# Design review: a nanobody against a bacterial DUF4280 protein

## The starting design and how it sits

The target is a bacterial DUF4280 domain-containing protein, and the binder is a nanobody, numbered sequentially rather than by an antibody scheme. All structures and outcomes here come from computation and have not been checked by experiment.

Target: MKPLLIQGTMLKCSFGSAPAPLMVLPDKKVNSMLPVAVSADHVPFLNILPFGMCSNPANPMVMAATAAAMGALTPVPCIPCTAEAWSGACGKVKVKGKPALNLDARLNCLYGGSIQAAAPMQPTVLL

Starting design: QVQLVESGGGLVQAGGSLRLSCTASGRTLDNYDWAWFRQAPGKEREFLATVMWIEDFTYYMDSVKGRFTISRDKGKNTVYLQMDSLKPEDTAVYYCTAFYTGYNPEYYWGQGTQVTVSS

Structure prediction before any mutation:
Amino acid sequence: MKPLLIQGTMLKCSFGSAPAPLMVLPDKKVNSMLPVAVSADHVPFLNILPFGMCSNPANPMVMAATAAAMGALTPVPCIPCTAEAWSGACGKVKVKGKPALNLDARLNCLYGGSIQAAAPMQPTVLL
Amino acid sequence: QVQLVESGGGLVQAGGSLRLSCTASGRTLDNYDWAWFRQAPGKEREFLATVMWIEDFTYYMDSVKGRFTISRDKGKNTVYLQMDSLKPEDTAVYYCTAFYTGYNPEYYWGQGTQVTVSS
């Protein structure tokens, strides 16, 4: 069984310049255990934080910045536009009625990025 | 310890305007990004807008673009949300957040402020 994703699991985006932690809002009913992420934990800027700068040439904001720089590829701040829920999550394990996420979970950004747990995993647990 | 406090909510007629404020206490939040969310009864929290510390880069969701303006005053450790052309559909509790995604990431929420838009 692959490890579940929890609060603070570092994520990466295929076009991002830096990893960012997965944010899972704490439930007051969960004792000292870190919250487990579920498929619904995909809300931009709530669960999914910016991955530094985005370099995807197909991102319209990158296209505009690149045109303004006379064709020199110009990254822009990441906007994690993650409108749809995580896919590839473990369907058998559920938390609050939603599939829990494991290392196979994948999330797409409207601006073309593919998001997943970073490898190697860094110990960035926030308390 | 850091606390975020929203203010400026209230009752307003459709078509009206409100300005929300969110002030951090405890310490100055340098190099942090800020965002506004809202949550209507029975609905999930909805991201609205962000202002990033890098060159004050702003981004708006389509539902509020052109009507809402996010800004911040670094000297007052405060972010604002100017809401114009308000509609009954904008009725919600509004929350601010401040976050830092560097080496030791941090994420703070405010308690929320109610905005009610009447017909």
């Amino acid at each position: 069984m692959k490890p579940l994703l929890i609060q603070g699991t570092m994520l990466k985006c295929s076009f991002g310049s830096a990893p960012a932690p997965l944010m899972v809002l704490p439930d007051k009913k969960v004792n000292s255990m870190l919250p487990v992420a579920v498929s619904a934990d995909h809300v931009p800027f709530l669960n999914i934080l910016p991955f530094g700068m985005c370099s995807n040439p197909a991102n319209p904001m990158v296209m505009a910045a690149t045109a303004a720089a006379m064709g020199a590829l110009t990254p822009v701040p990441c906007i994690p536009c993650t409108a749809e829920a995580w896919s590839g999550a473990c369907g058998k394990v559920k938390v609050k009625g939603k599939p829990a996420l494991n290392l196979d979970a994948r999330l797409n950004c409207l601006y073309g990025g593919s998001i997943q747990a970073a490898a190697p995993m860094q110990p960035t647990v926030l308390l | 310890q850091v606390q975020l406090v929203e203010s400026g909510g209230g009752l307003v007629q459709a078509g009206g305007s409100l300005r929300l404020s969110c002030t951090a206490s405890g310490r100055t939040l340098d190099n942090y990004d800020w965002a506004w969310f809202r949550q209507a009864p029975g609905k999930e929290r909805e991201f609205l807008a962000t202002v990033m510390w890098i060159e004050d880069f702003t981004y708006y969701m389509d539902s509020v673009k052109g009507r809402f303006t996010i800004s911040r005053d670094k000297g007052k450790n405060t972010v604002y949300l100017q809401m114009d052309s308000l509609k009954p559909e904008d009725t919600a509790v509004y929350y601010c957040t401040a976050f830092y995604t560097g080496y030791n990431p941090e994420y703070y929420w405010g308690q929320g402020t109610q905005v009610t838009v009447s017909s």

The binder sits on a largely hydrophobic set of target loops. Its Phe37, Phe47, Thr50, Met52, Phe99 and Tyr107 surround target Phe45. CDR2 extends over target Pro77, Ile79, Met61 and Tyr111, while CDR3 reaches target Pro21, Met23 and Leu49. Each mutant is built on, and compared with, the parent, meaning the best design so far.

## The Phe45 loop and its flanks

With T50I+Y59Q in place, predicted binding is far weaker than for the starting design. In CDR2, Thr50 lies against target Phe45, while Tyr59 touches target Met61 and Ile79 and hydrogen-bonds to Tyr111. The mutant has no reliable pose, so neither added bulk at 50 nor the lost ring at 59 can be singled out.

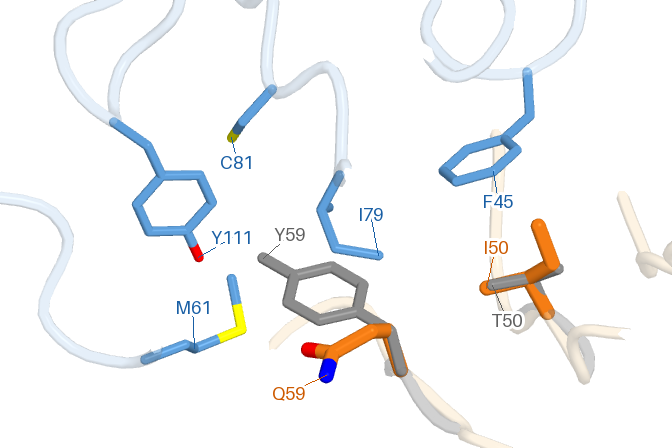
T50I+Y59Q laid onto the parent's pose near target Phe45, Ile79 and Tyr111, with old side chains gray, new ones orange and target residues blue. Only one of the repeated predictions is pictured each time, with dashes for its possible hydrogen bonds; the discussion ignores those that don't recur across predictions.

P105A+Y107R, applied to CDR3, yields a tighter predicted binder, which becomes the parent. Ala105 keeps proline's contact with target Pro21. Arg107 gives up tyrosine's packing on target Phe45 and Leu49, but still touches Met23 and hydrogen-bonds to the backbone of both Phe45 and Leu46, where tyrosine bonds only to Phe45. Arginine's multiple donors plausibly suit this loop, though the swaps are not separated.

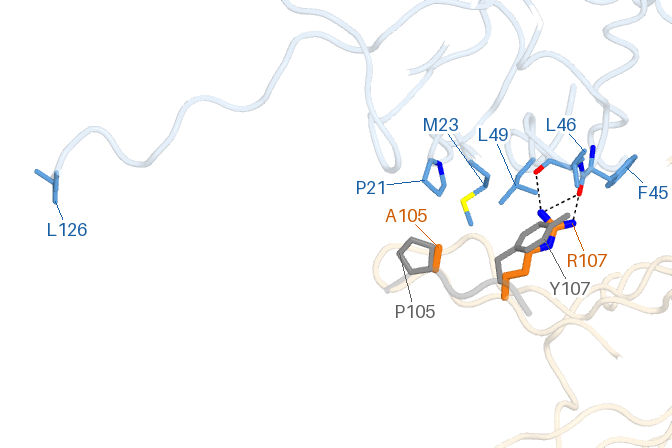
P105A+Y107R beside target Pro21, Met23, Phe45 and Leu46.

Carrying R107L, the binder is expected to interact far more weakly than the parent and has no dependable pose. Leucine's side chain cannot replace arginine's hydrogen bonds to the target backbone, which suggests that this position needs a donor despite its greasy surroundings.

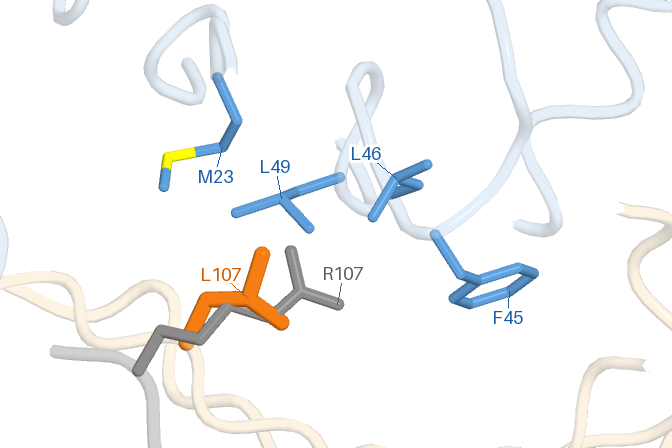
R107L near target Met23, Phe45 and Leu46.

The likely effect of Y59F+T101S is that binding gets neither stronger nor weaker, and the parent stays. Phe59 loses the hydrogen bond to target Tyr111 but packs against it, Met61 and Ile79, perhaps compensating. In CDR3, Ser101 only grazes target Leu49, which threonine packs against, and Arg107 loses its bond to target Leu46.

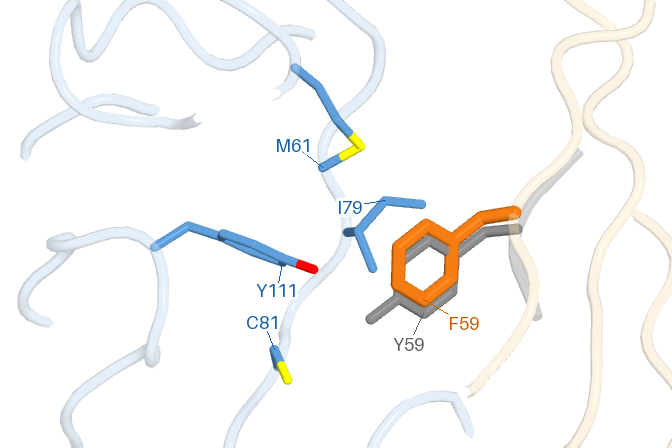
Y59F among target Met61, Ile79 and Tyr111.

The Y59F+T101D pair sharply reduces predicted affinity. Only position 101 distinguishes it from the preceding mutant, so aspartate accounts for the difference. Like serine, it merely brushes target Leu49 and Pro50, and binder Ala105 now leaves target Pro21. A negative charge is probably costly beside this nonpolar surface.

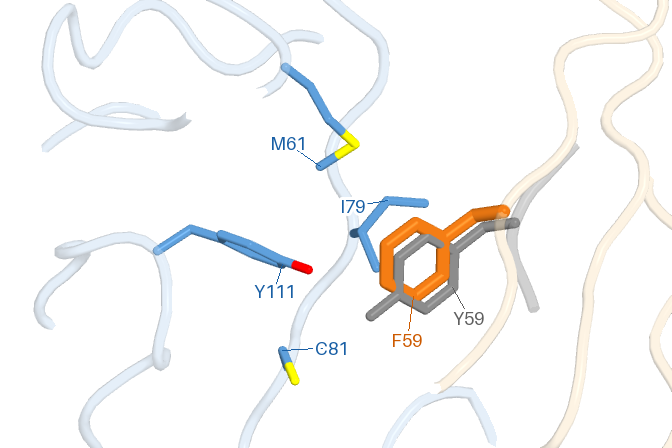
Y59F, from Y59F+T101D, beside target Met61, Ile79 and Tyr111.

A105M+R107H is flagged for a possible affinity loss. Met105 touches target Pro21 just as alanine does. His107 rests against target Met23 and Leu46 but makes neither backbone hydrogen bond, perhaps for lack of reach. A new contact between the binder's framework Arg45 and target Leu46 apparently does not compensate.

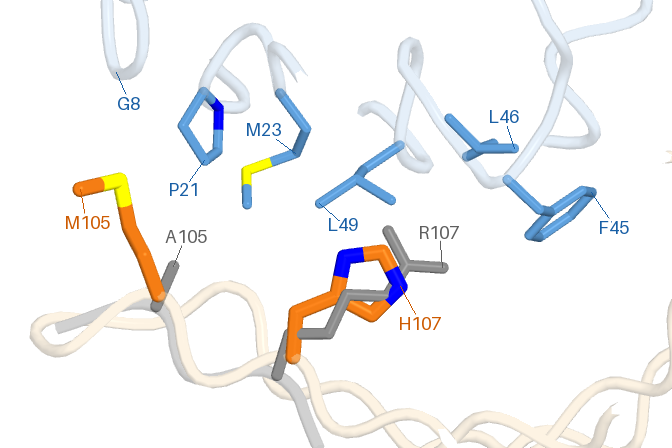
A105M+R107H near target Pro21, Met23, Phe45 and Leu46.

With F57W+R107H in place, modelled binding is much weaker than the parent's. His107 again lacks the backbone bonds. In CDR2, Trp57 meets the same target residues as phenylalanine: Met61, Pro77 and Ile79. The contacts do not explain why this drop exceeds that of the other histidine mutant.

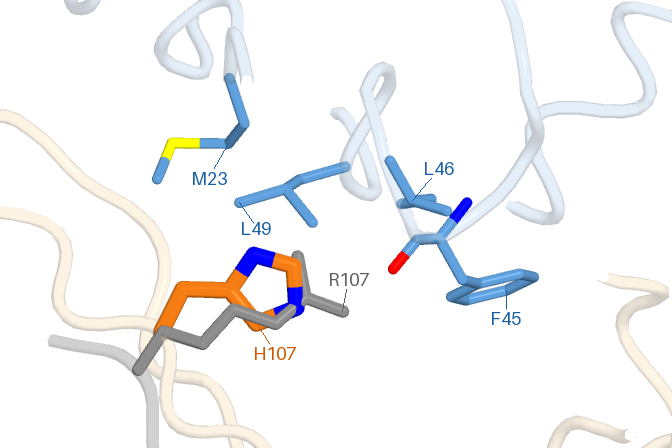
R107H near target Met23, Phe45 and Leu46.

## CDR2 at Met53 and Pro77, CDR3 at Leu49

W53D+I54F, applied to CDR2, gives tighter predicted binding and is carried forward as the parent. Neither tryptophan nor aspartate at binder position 53 touches the target steadily. Phe54 keeps isoleucine's contact with target Pro77 and adds target Met53. An aromatic ring packs well against methionine and proline, making it the likelier contributor, although Asp53 may act indirectly.

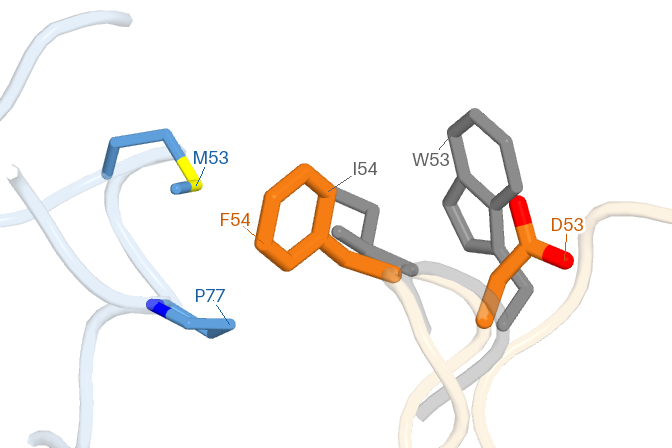
W53D+I54F beside target Met53 and Pro77.

Carrying T50P, the binder forms a computed interaction that about matches the parent's, and the swap is not kept. Proline lies against target Phe45 as threonine does, though binder Ala105 slips off target Pro21. The threonine hydroxyl seems dispensable.

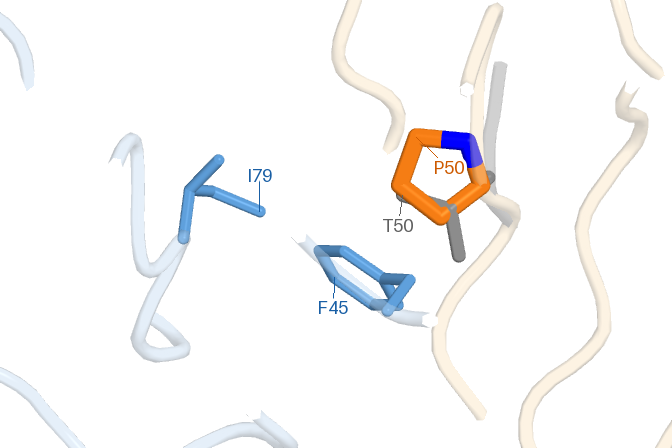
T50P next to target Phe45 and Ile79.

The likely effect of T101Q+R107A is that binding gets far weaker. No trustworthy pose emerges. The swaps replace the threonine touching target Leu49 and the arginine bonded to the target Phe45 backbone. Losing that donor fits the R107L result, but glutamine may contribute too.

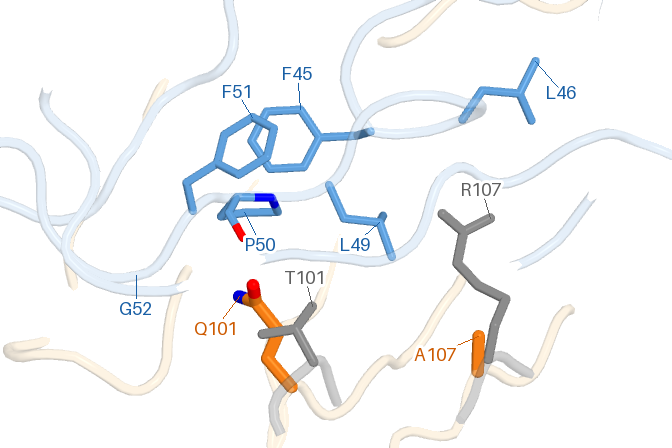
T101Q+R107A laid onto the parent's pose near target Phe45, Leu46 and Leu49.

The F54V+T101K pair reduces predicted affinity. Val54 retains target Pro77 but no longer reaches Met53. Lys101 leaves target Leu49 and only skims the stretch from Pro19 to Pro21, while binder Phe99 loses target Pro50. Both swaps shed hydrophobic contact, so either could be responsible.

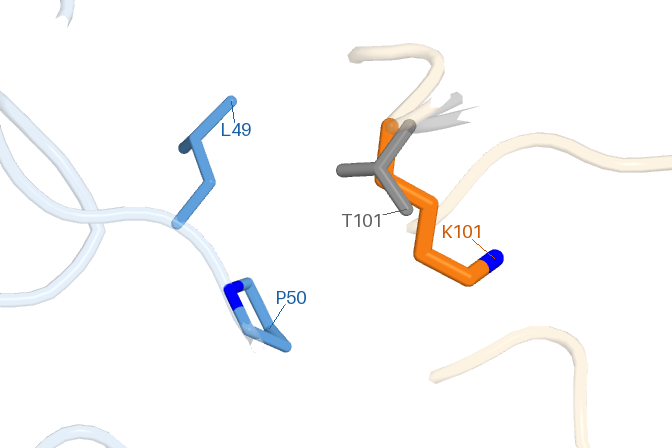
T101K near target Leu49 and Pro50.

F57L+Y59F draws a flag for a possible large loss of affinity. Phe57 spans target Met61, Val76, Pro77 and Ile79, whereas leucine keeps only Pro77. Phe59 loses target Met61 and the hydrogen bond to Tyr111. Since Y59F is tolerated alongside T101S in an earlier parent, the missing ring at 57 is the stronger suspect.

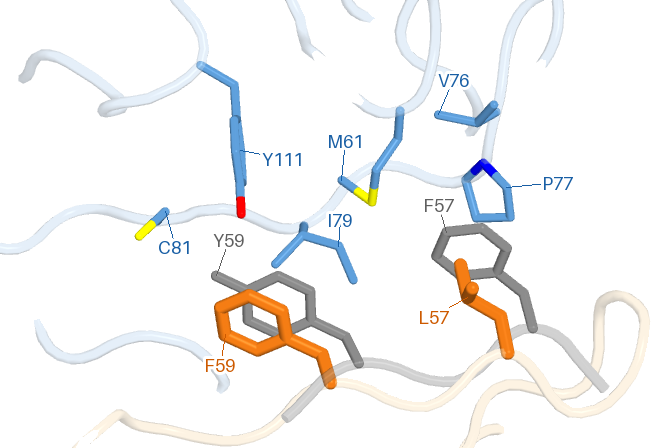
F57L+Y59F facing target Met61, Val76, Pro77, Ile79 and Tyr111.

With F54V+A105F in place, predicted binding is about the same as for the parent, which stays. Val54 again gives up target Met53. Phe105 extends alanine's contact with target Pro21 to Met23 and Leu49, so a loss in CDR2 may be cancelling a gain in CDR3.

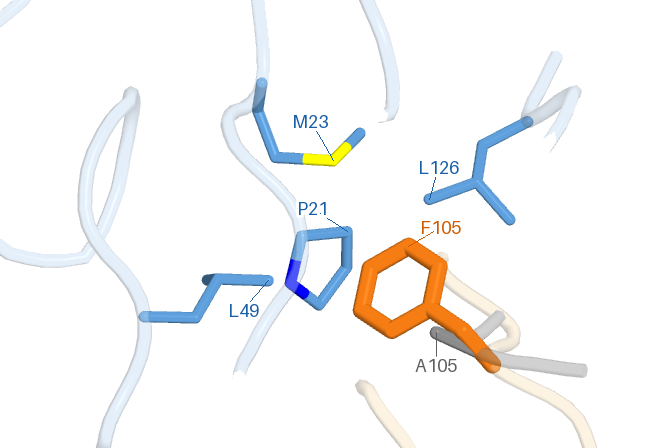
A105F beside target Pro21, Met23 and Leu49.

A105F, applied alone, yields a tighter modelled binder and becomes the parent. The ring trades alanine's contact with target Pro21 for Met23 and Leu49, probably covering more nonpolar surface, while binder Thr101 lets go of Leu49. Comparison with the preceding mutant also isolates position 54, where phenylalanine is favored over valine.

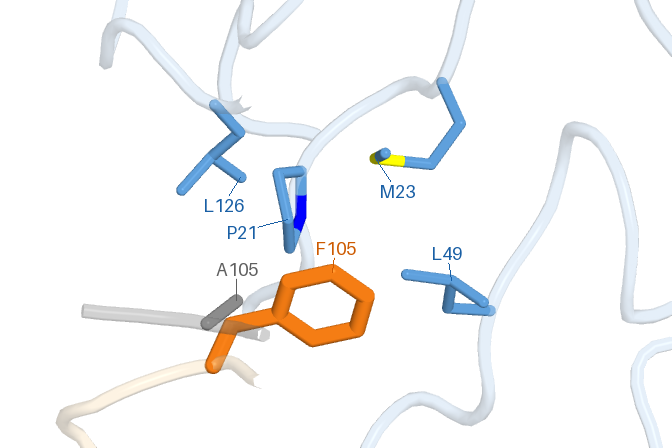
A105F alone, near target Pro21, Met23 and Leu49.

## The aromatic contacts of CDR2 and CDR3

Carrying F54T+F105Y, the binder is predicted to hold the target far more weakly than the parent does. Thr54 keeps target Pro77 but loses Met53. Tyr105 retains target Met23 and Leu49 and adds Pro21, yet Arg107 loses its bond to target Leu46. The smaller residue at 54 probably costs packing, and any penalty from the tyrosine hydroxyl is unresolved.

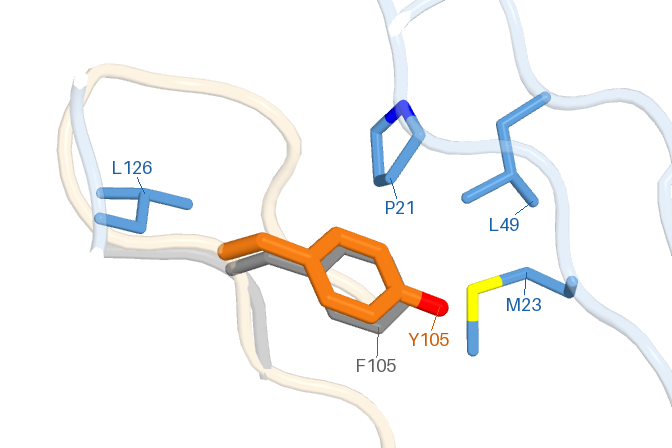
F105Y beside target Pro21, Met23 and Leu49.

The likely effect of F99I+R107N is that binding gets much weaker. The binder adopts a different pose. In CDR3, Ile99 meets target Gln7, Leu25 and Pro26 instead of Phe45 and Pro50, and Asn107 hydrogen-bonds to the backbone at target Asn31 and Met33 instead of Phe45 and Leu46. Changing two contacts with the Phe45 loop at once may leave too little to anchor the original pose.

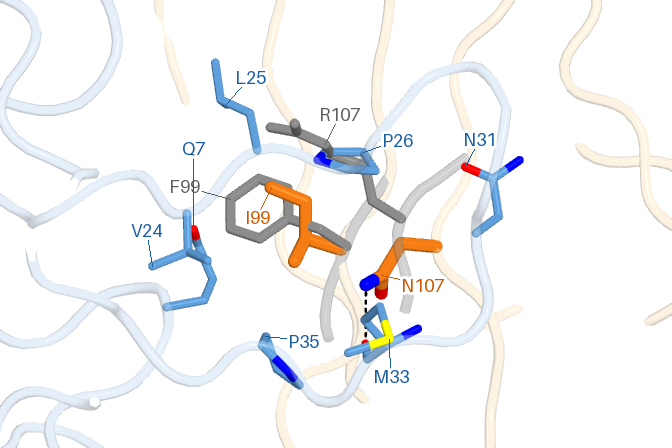
F99I+R107N near target Gln7, Leu25, Pro26, Asn31 and Met33, with the parent laid onto the new pose.

The M52Q+F54T pair greatly reduces computed affinity. Binder Met52 bridges target Phe45, Pro50 and Pro77, while glutamine makes only glancing contacts. Thr54 has no steady partner, leaving target Met53 and Pro77. Two polar side chains seem poorly matched to this hydrophobic patch, though their shares of the loss are unknown.

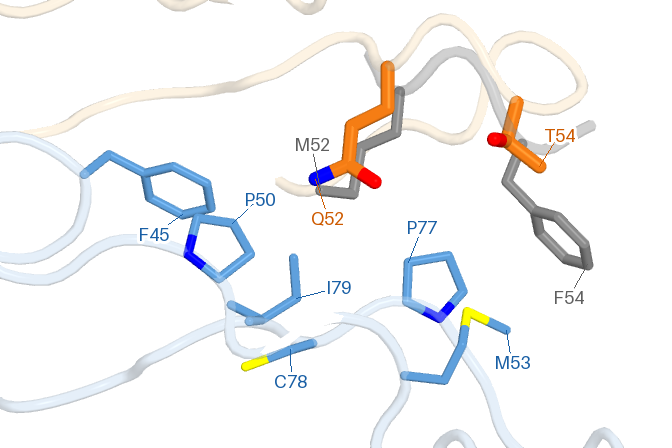
M52Q+F54T near target Phe45, Pro50, Met53 and Pro77.

F54N+Y59H is flagged as possibly lowering affinity. Asn54 keeps target Pro77 but not Met53. His59 touches only target Ile79, giving up Met61, Tyr111 and the hydrogen bond. Both residues are smaller and more polar than those they replace, and the thinner packing may explain the drop.

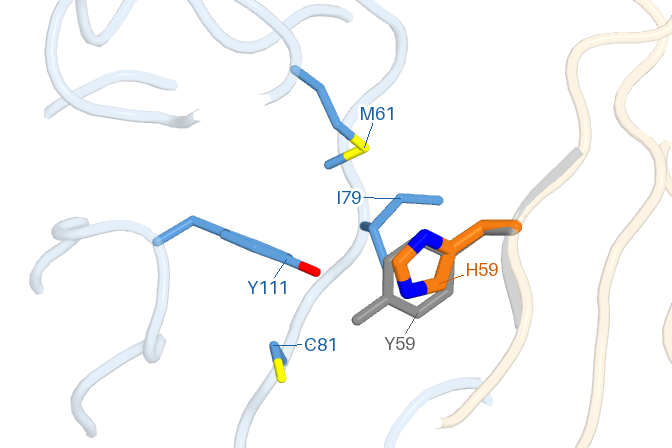
Y59H near target Met61, Ile79 and Tyr111.

## The resulting design

The best design differs from the start by W53D+I54F+P105F+Y107R. It is predicted to bind far more strongly, with a confidently modelled interface.

Final design: QVQLVESGGGLVQAGGSLRLSCTASGRTLDNYDWAWFRQAPGKEREFLATVMDFEDFTYYMDSVKGRFTISRDKGKNTVYLQMDSLKPEDTAVYYCTAFYTGYNFERYWGQGTQVTVSS

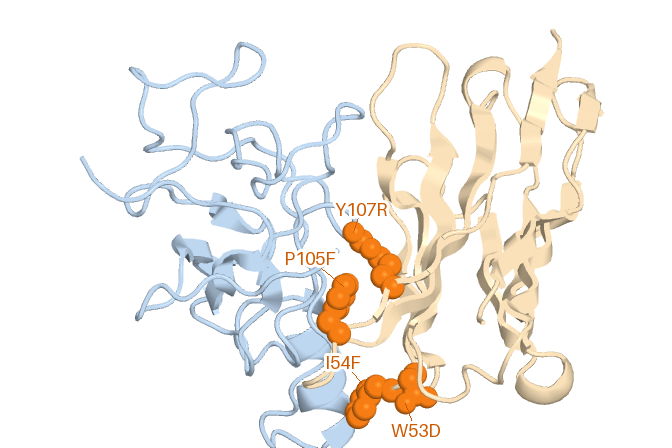
The whole final complex, with the target pale blue, the binder pale orange and the side chains changed from the start as orange spheres.

## What the target wants

The predictions favor broad hydrophobic coverage, anchored by hydrogen bonds to the target backbone at Phe45 and Leu46. Arginine at binder position 107 supplies those bonds, and every mutant replacing it fares worse. Binder Phe37, Phe47, Met52, Phe99 and Trp109 pack around the same two target residues, with threonine or proline acceptable at 50.

On the flanks, the models prefer phenylalanine at binder position 54 for target Met53 and Pro77, and at 105 for target Met23 and Leu49. Evidence from paired swaps also supports Phe57 over target Met61, Val76, Pro77 and Ile79, and tyrosine, or possibly phenylalanine, at 59 beside target Tyr111.

The predictions argue against smaller or more polar replacements at binder positions 52, 54, 57 and 99, and against glutamine or histidine at 59, though most appear only in pairs. Position 101 seems best kept small and neutral, with aspartate the clearest residue to avoid.